The target is a DUF4354 family protein from Klebsiella quasipneumoniae.

Target sequence: MTYKVTLDNFSDKSIEPGKDNKMCFFLYDKNGKSFMSTGIEMEMLKKYKPIESRTGNVFFSSADPEILNIPFVRLAFGKDCLTK

Starting nanobody, numbered sequentially along the chain: QVQLQESGGGLVQAGGSLRLSCAASGSTISDYSLGWYRQAPGKEREFVATINPEGSTIYADSVKGRFTISRDNAKNTVYLQMNSLKPEDTAVYYCAVYPSSYPLIVRNNAYWGQGTQVTVSS

The predicted pose of the binder on its target:
Amino acid sequence: MTYKVTLDNFSDKSIEPGKDNKMCFFLYDKNGKSFMSTGIEMEMLKKYKPIESRTGNVFFSSADPEILNIPFVRLAFGKDCLTK
Amino acid sequence: QVQLQESGGGLVQAGGSLRLSCAASGSTISDYSLGWYRQAPGKEREFVATINPEGSTIYADSVKGRFTISRDNAKNTVYLQMNSLKPEDTAVYYCAVYPSSYPLIVRNNAYWGQGTQVTVSS
């Protein structure tokens, strides 16, 4: 499952998805079940200058067919990417 | 769910001013980043301005010094004051709400208004 996403840096500082602030994506179904991203295109992990936008692919894998019906990709960082 | 309604567009002479408003309903937007984008015919939608919950603002280079974004949380509304308008500012202007506290946001998740036309004649 591949979602094409556009990320915008809406700050006056550079943002680098990095070792101290892991970036991930989630899908949530109608029952609240979550699916964490299994891959992010490398270009999406590079440094974003202020106002910079970048479009790329985020990958998901699940045996649950409901993953195909989820319209929203949600971004998270750091501790919000940890498996509970 | 947030619903957005833009207003304040219209026809204006070059050098003139307009103030756009975007009223939000369905949710309080005080904790969200807000923005304005524009799209001219045959072109991709382009970033204009954003304001974060703390009040910090960022502008596209093409509008710096001429446009001012602001918010009125009591009215659940975001504004775009456009001064010294040029013909190249002609576009449909859209407001956007990003339901995220992160400064790196997913554009795909934004709520969008239906847009308001701004036409600047020479």

All structures and binding effects here are computed predictions, not lab measurements.

The first candidate combines L104→R, I105→F and N108→K in the nanobody's CDR3. L104 sits against target L7, N9, I15, Y48 and F77. I105 pairs its backbone with target D8 and touches F10, while N108 hydrogen-bonds to the target backbone at K4 and T6. When these mutations are modeled, the complex is greatly destabilized. No reliable pose emerges, but putting arginine's charge among mostly hydrophobic neighbors is one plausible cost. The starting design remains the parent sequence.

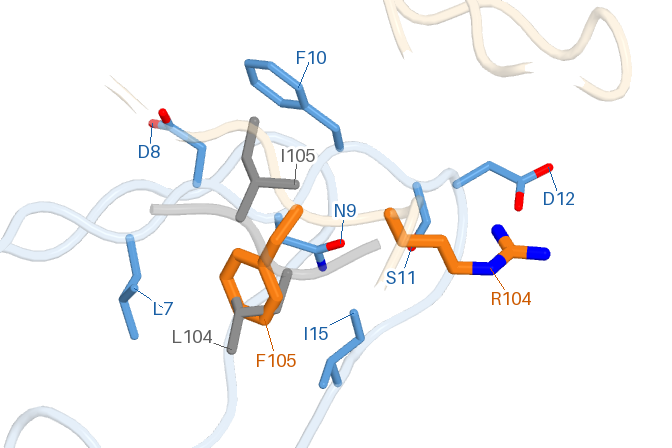
L104→R and I105→F laid onto the parent's pose, with old side chains gray, new ones orange, and target residues including L7, D8, F10 and I15 blue. Each close-up shows one of several predicted models, with close polar atoms joined by dashes; a bond that most other predictions lack is treated as absent in the text.

Next come E54→G, V106→L and N108→D. E54, in CDR2, has no lasting target contact, V106 touches target L7 and L75, and N108 bonds to the target backbone. What this set produces is essentially unaltered predicted binding, so it is not kept. L106 additionally reaches target V5, V73 and R74, but the hydrogen bonds from position 108 disappear, as does one from binder Y102 to target D80. The gains and losses may cancel.

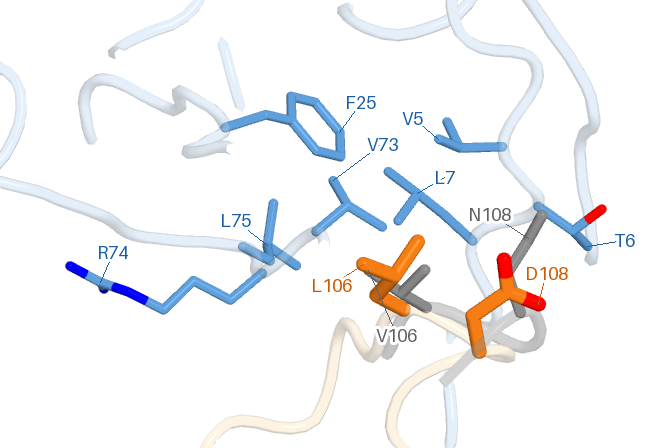
V106→L and N108→D beside target V5, T6, L7, V73 and L75.

Another candidate carries I58→E, Y98→F and L104→F. I58, in CDR2, rests on target S11 and I51. In CDR3, Y98 touches target F10, and L104 occupies the patch around target L7 and I15. As far as predicted binding goes, the combination is detrimental. Its placement is uncertain, so the cause is too, although trading a hydrophobic contact for a charge at 58 could contribute.

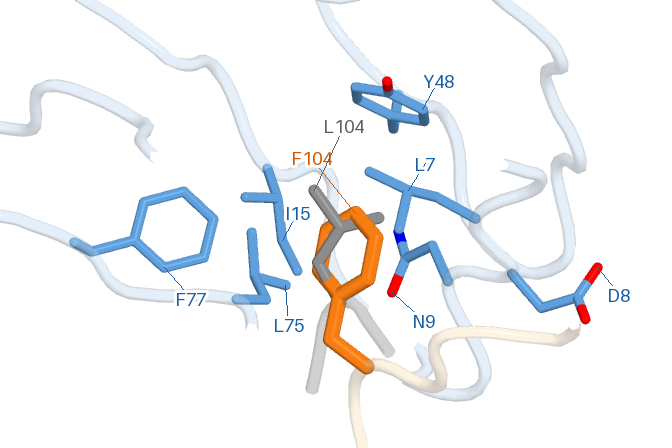
L104→F among target L7, N9, I15, Y48 and F77.

Y98→F, Y102→L and L104→S alter the contact with target F10, the tyrosine that lies on target A76 and F77 and bonds to D80, and the leucine in the L7 patch. On this prediction, they would make binding much weaker. There is no dependable structure, but a small, polar serine probably cannot cover the surface that leucine does.

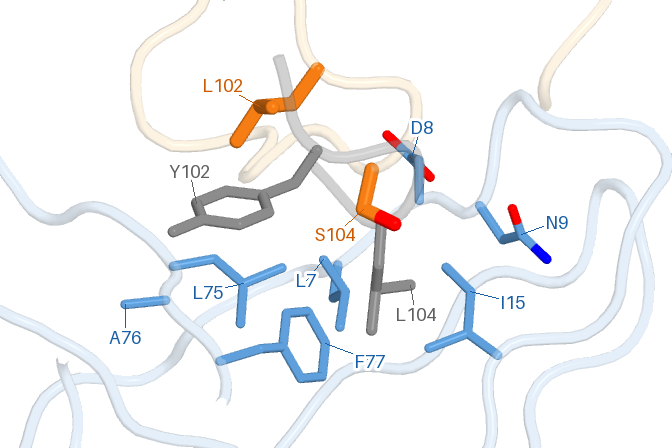
L104→S and Y102→L near target L7, I15, A76 and F77.

Now take T50→Q, Y98→R and N108→F. Both T50, in CDR2, and Y98 touch target F10, while N108 bonds to the backbone of target K4 and T6. Engineered into the parent sequence, the mutations loosen predicted binding. The new contacts are unresolved, though more polar surroundings may suit the target's F10 ring poorly.

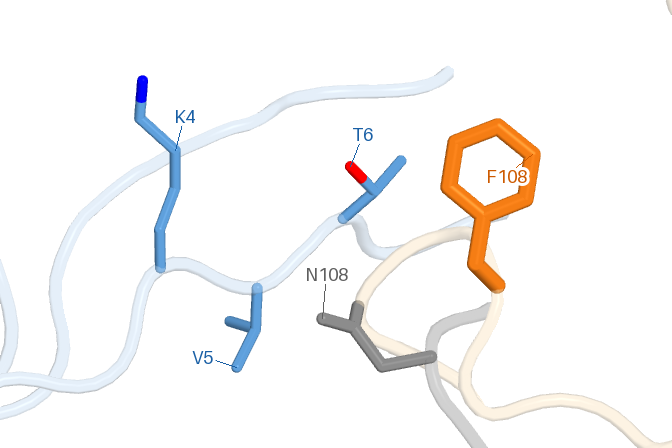
N108→F laid onto the parent's pose, beside target K4, V5 and T6.

Y98→W and I105→V change two residues that touch target F10, with I105 also lying against target D8 and pairing with its backbone. When the pair is modeled, the complex is greatly stabilized, and this becomes the parent sequence.

Both new side chains touch F10, and V105 keeps the backbone bond. The binder's framework engages further: Y37 gains a hydrogen bond to the target's F10 backbone and a contact with I51, and F47 reaches target S11, while binder T50 and I58 lose their contacts. A broader ring at 98 and a smaller branched residue at 105 may seat F10 better, but this candidate cannot separate their contributions.

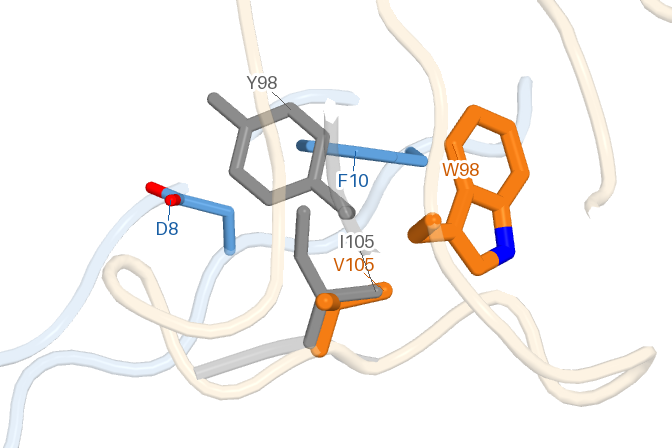
I105→V and Y98→W with target D8 and F10.

The following candidate has L104→F and N109→H. L104 now touches target L7, N9, I15, P17 and Y48, and N109, also in CDR3, hydrogen-bonds to the backbone of target V73. The computed result is much weaker binding. No pose can be trusted here. Histidine may fail to reproduce asparagine's bond, but either mutation could be responsible.

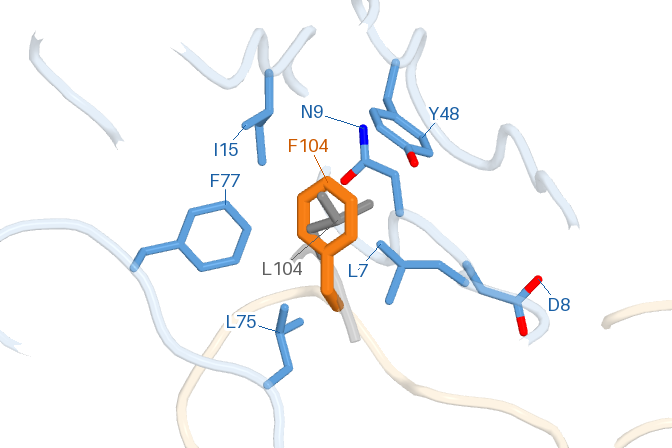
L104→F with target L7, N9, I15, Y48 and L75.

V105→Y and R107→L fall where CDR3 pairs with a target strand. V105 bonds to target D8 and touches F10. R107 pairs its backbone with target T6, forms a salt bridge with D8 and hydrogen-bonds to S53. For predicted binding, these mutations are strongly detrimental. The geometry is unsettled, but leucine cannot make arginine's polar side-chain interactions, and tyrosine may crowd F10.

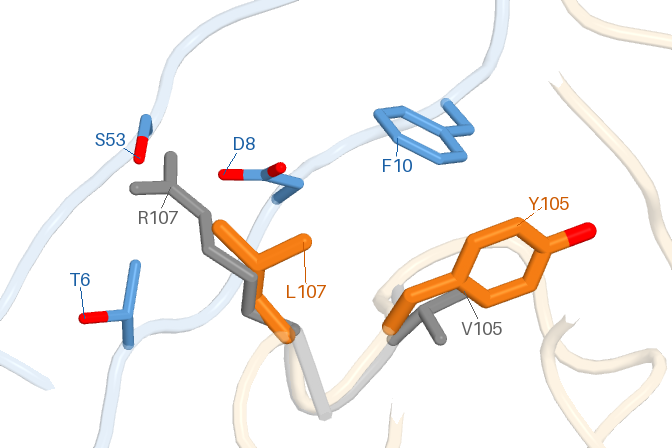
R107→L and V105→Y near target T6, D8, F10 and S53.

W98→Y restores the original ring beside target F10, and V106→A shortens a side chain now touching target V5, L7, F25 and R74. On this prediction, the two would make binding weaker. Y98 still meets F10 and adds a hydrogen bond to target D8, but A106 contacts only target L75. The framework contacts that arrived with W98 and V105 also vanish. Thinner hydrophobic packing and a shifted framework could both contribute.

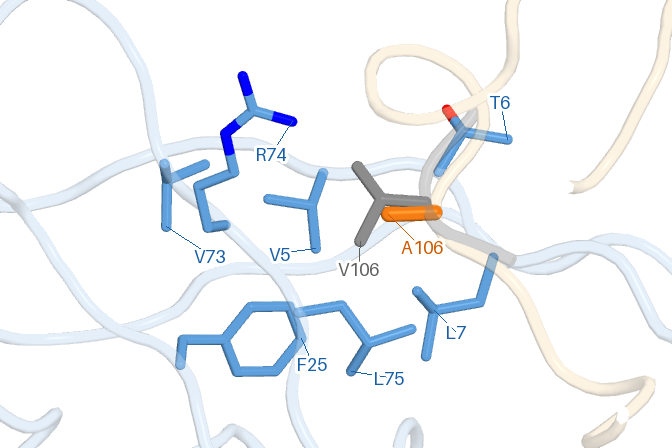
V106→A among target V5, L7, F25, R74 and L75.

Consider S56→I, W98→Y and N109→F. S56, in CDR2, has no consistent partner, W98 lies on target F10, and N109 bonds to target V73. Built into the parent sequence, this set sharply loosens modeled binding. I56 reaches target D12, and F109 touches target Y3 and V73 without the hydrogen bond. Meanwhile, binder Y98 and Y37 both let go of F10. The added peripheral contacts apparently cannot make up for these losses.

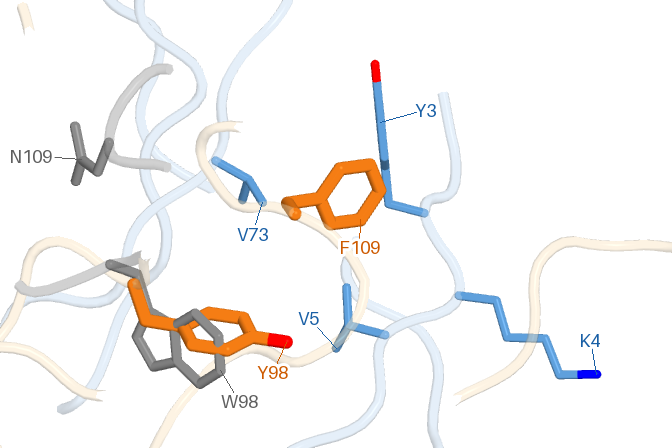
N109→F and W98→Y, with the old binder laid onto the new pose and target Y3, K4, V5 and V73 drawn.

S30→R changes a CDR1 residue with no regular target contact, and V105→T changes the valine at target D8 and F10. When they are modeled together, the complex is heavily destabilized. No convincing arrangement is found. Threonine has nearly valine's shape, so its hydroxyl may be unwelcome beside F10, though an effect of the arginine cannot be excluded.

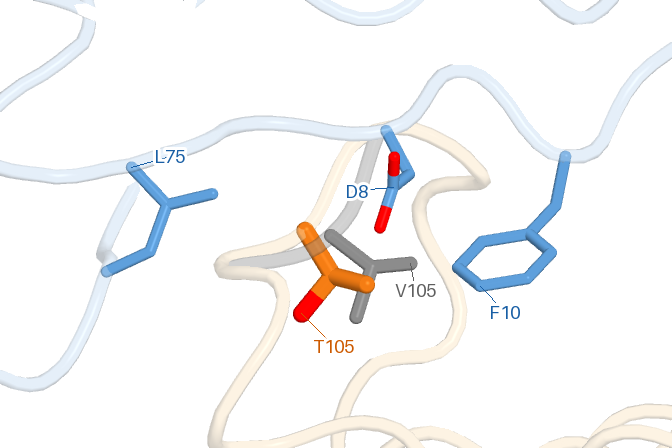
V105→T beside target D8, F10 and L75.

W98→E, P103→G and R107→K come next. W98 touches target F10, P103 pairs with that residue's backbone while resting on F10, S11 and I15, and R107 engages target T6, D8 and S53. What they produce is far weaker predicted binding. Without a reliable pose, only general chemistry is available: glutamate puts charge beside a hydrophobic ring, glycine makes the loop more flexible, and lysine lacks arginine's hydrogen-bonding geometry.

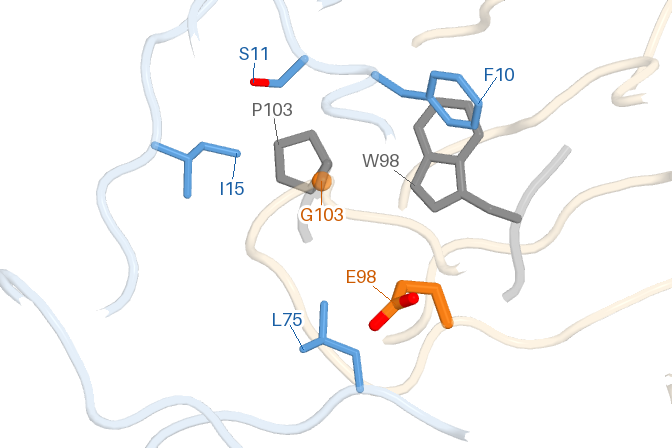
P103→G and W98→E near target F10, S11, I15 and L75.

W98→M and V106→L keep both positions hydrophobic, one facing target F10 and the other target V5, L7, F25 and R74. As far as modeled binding goes, the pair is highly detrimental. M98 still touches F10, and L106 exchanges target F25 for V73 and L75. Binder Y37 loses its hydrogen bond and its contact with target I51, and binder F47 leaves target S11. Since V106→L appeared earlier in a neutral candidate, losing tryptophan is the likelier cause, although the backgrounds differ.

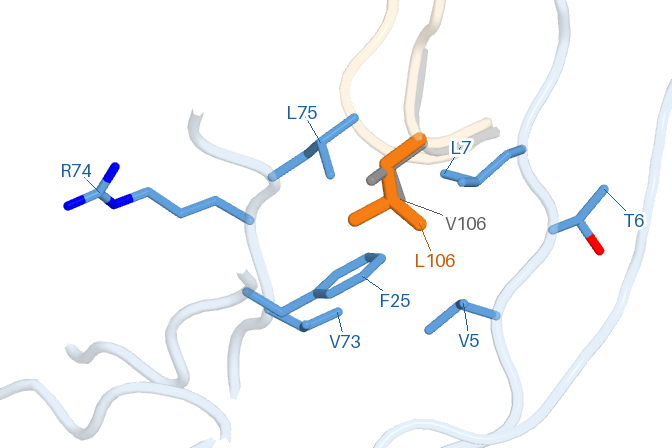
V106→L among target V5, L7, F25, V73 and L75.

A further candidate joins L34→A, L104→F and N108→A. Neither L34, in CDR1, nor N108 holds a steady target contact in this parent, while L104 touches target L7, N9, I15, P17 and Y48. On this prediction, the mutations would make binding stronger, and all three enter the parent sequence.

F104 keeps leucine's partners and adds target D8 and L75. Binder V106 swaps target V5 for L75, and binder P103 loses target I15. The ring plausibly fills the patch more completely. Yet L104→F also appeared in two losing candidates, so its companions seem to matter, and the contacts do not explain what the alanines contribute.

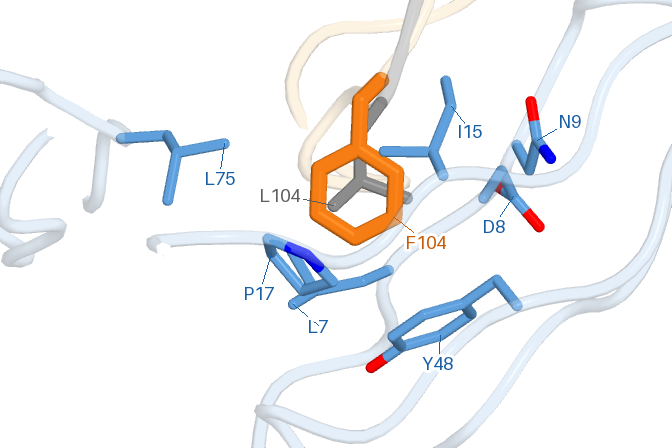
L104→F with target L7, D8, N9, I15, P17, Y48 and L75.

W98→R and F104→L replace the aromatic rings on target F10 and in the target's L7 patch. Engineered into the new parent sequence, they loosen predicted binding. R98 still touches F10, but binder P103 no longer packs against it, and L104 does not reach target D8, I15 or L75. Reduced aromatic surface at either site could explain the decline.

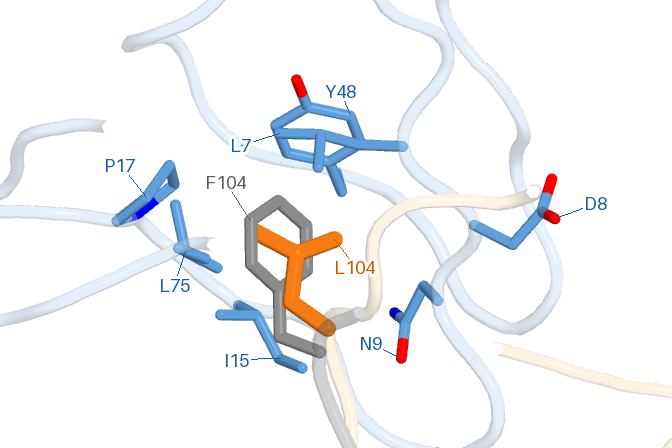
F104→L among target L7, D8, I15, Y48 and L75.

P103→V, V105→D and V106→A change the residues paired with the backbones of target F10 and D8, plus the valine on target L7, F25 and L75. When these are modeled, the complex is severely destabilized. Both backbone bonds survive, but positions 103 and 105 stop packing against F10, A106 only grazes the target, and binder N109 loses its bond to target V73. Aspartate may also repel the nearby D8. Backbone pairing alone appears insufficient.

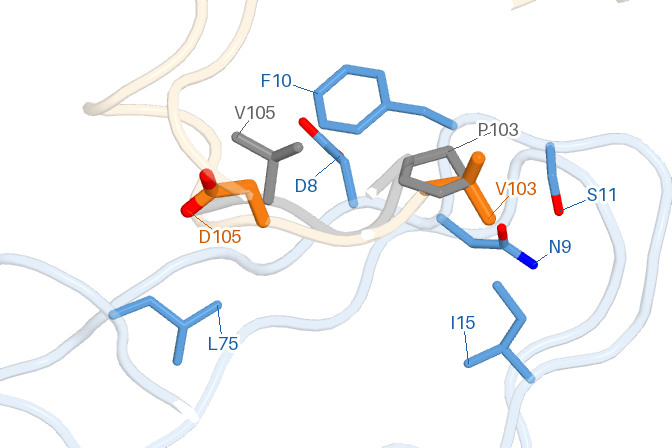
P103→V and V105→D near target D8, F10, S11 and I15.

The best design overall is the fourteenth candidate. It carries L34→A, Y98→W, L104→F, I105→V and N108→A, and is predicted to bind far better than the starting nanobody.

Final sequence: QVQLQESGGGLVQAGGSLRLSCAASGSTISDYSAGWYRQAPGKEREFVATINPEGSTIYADSVKGRFTISRDNAKNTVYLQMNSLKPEDTAVYYCAVWPSSYPFVVRANAYWGQGTQVTVSS

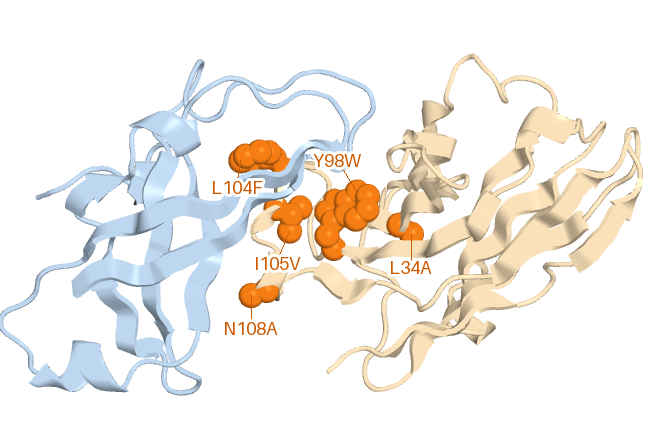
The final complex, with the target pale blue, the binder pale orange and side chains that differ from the start as orange spheres.

The predictions favor a CDR3 that runs alongside a target strand, with binder P103, V105 and R107 pairing their backbones with target F10, D8 and T6. They also favor a hydrophobic enclosure for target F10: tryptophan at binder position 98 and a compact valine at 105, supported by Y37, A96, P103, A110 and W112. Around target L7, the preferred side chains are a large hydrophobe at 104 (phenylalanine, in the company of A34 and A108) and valine at 106. The best models retain R107 for target D8 and S53, and N109 for the backbone of target V73.

The predictions argue against charged or small polar residues at 104, polar or aromatic residues at 105, alanine at 106, and replacing W98, P103, R107 or N109. Every candidate changes several positions at once, so each of these preferences is inferred from combinations.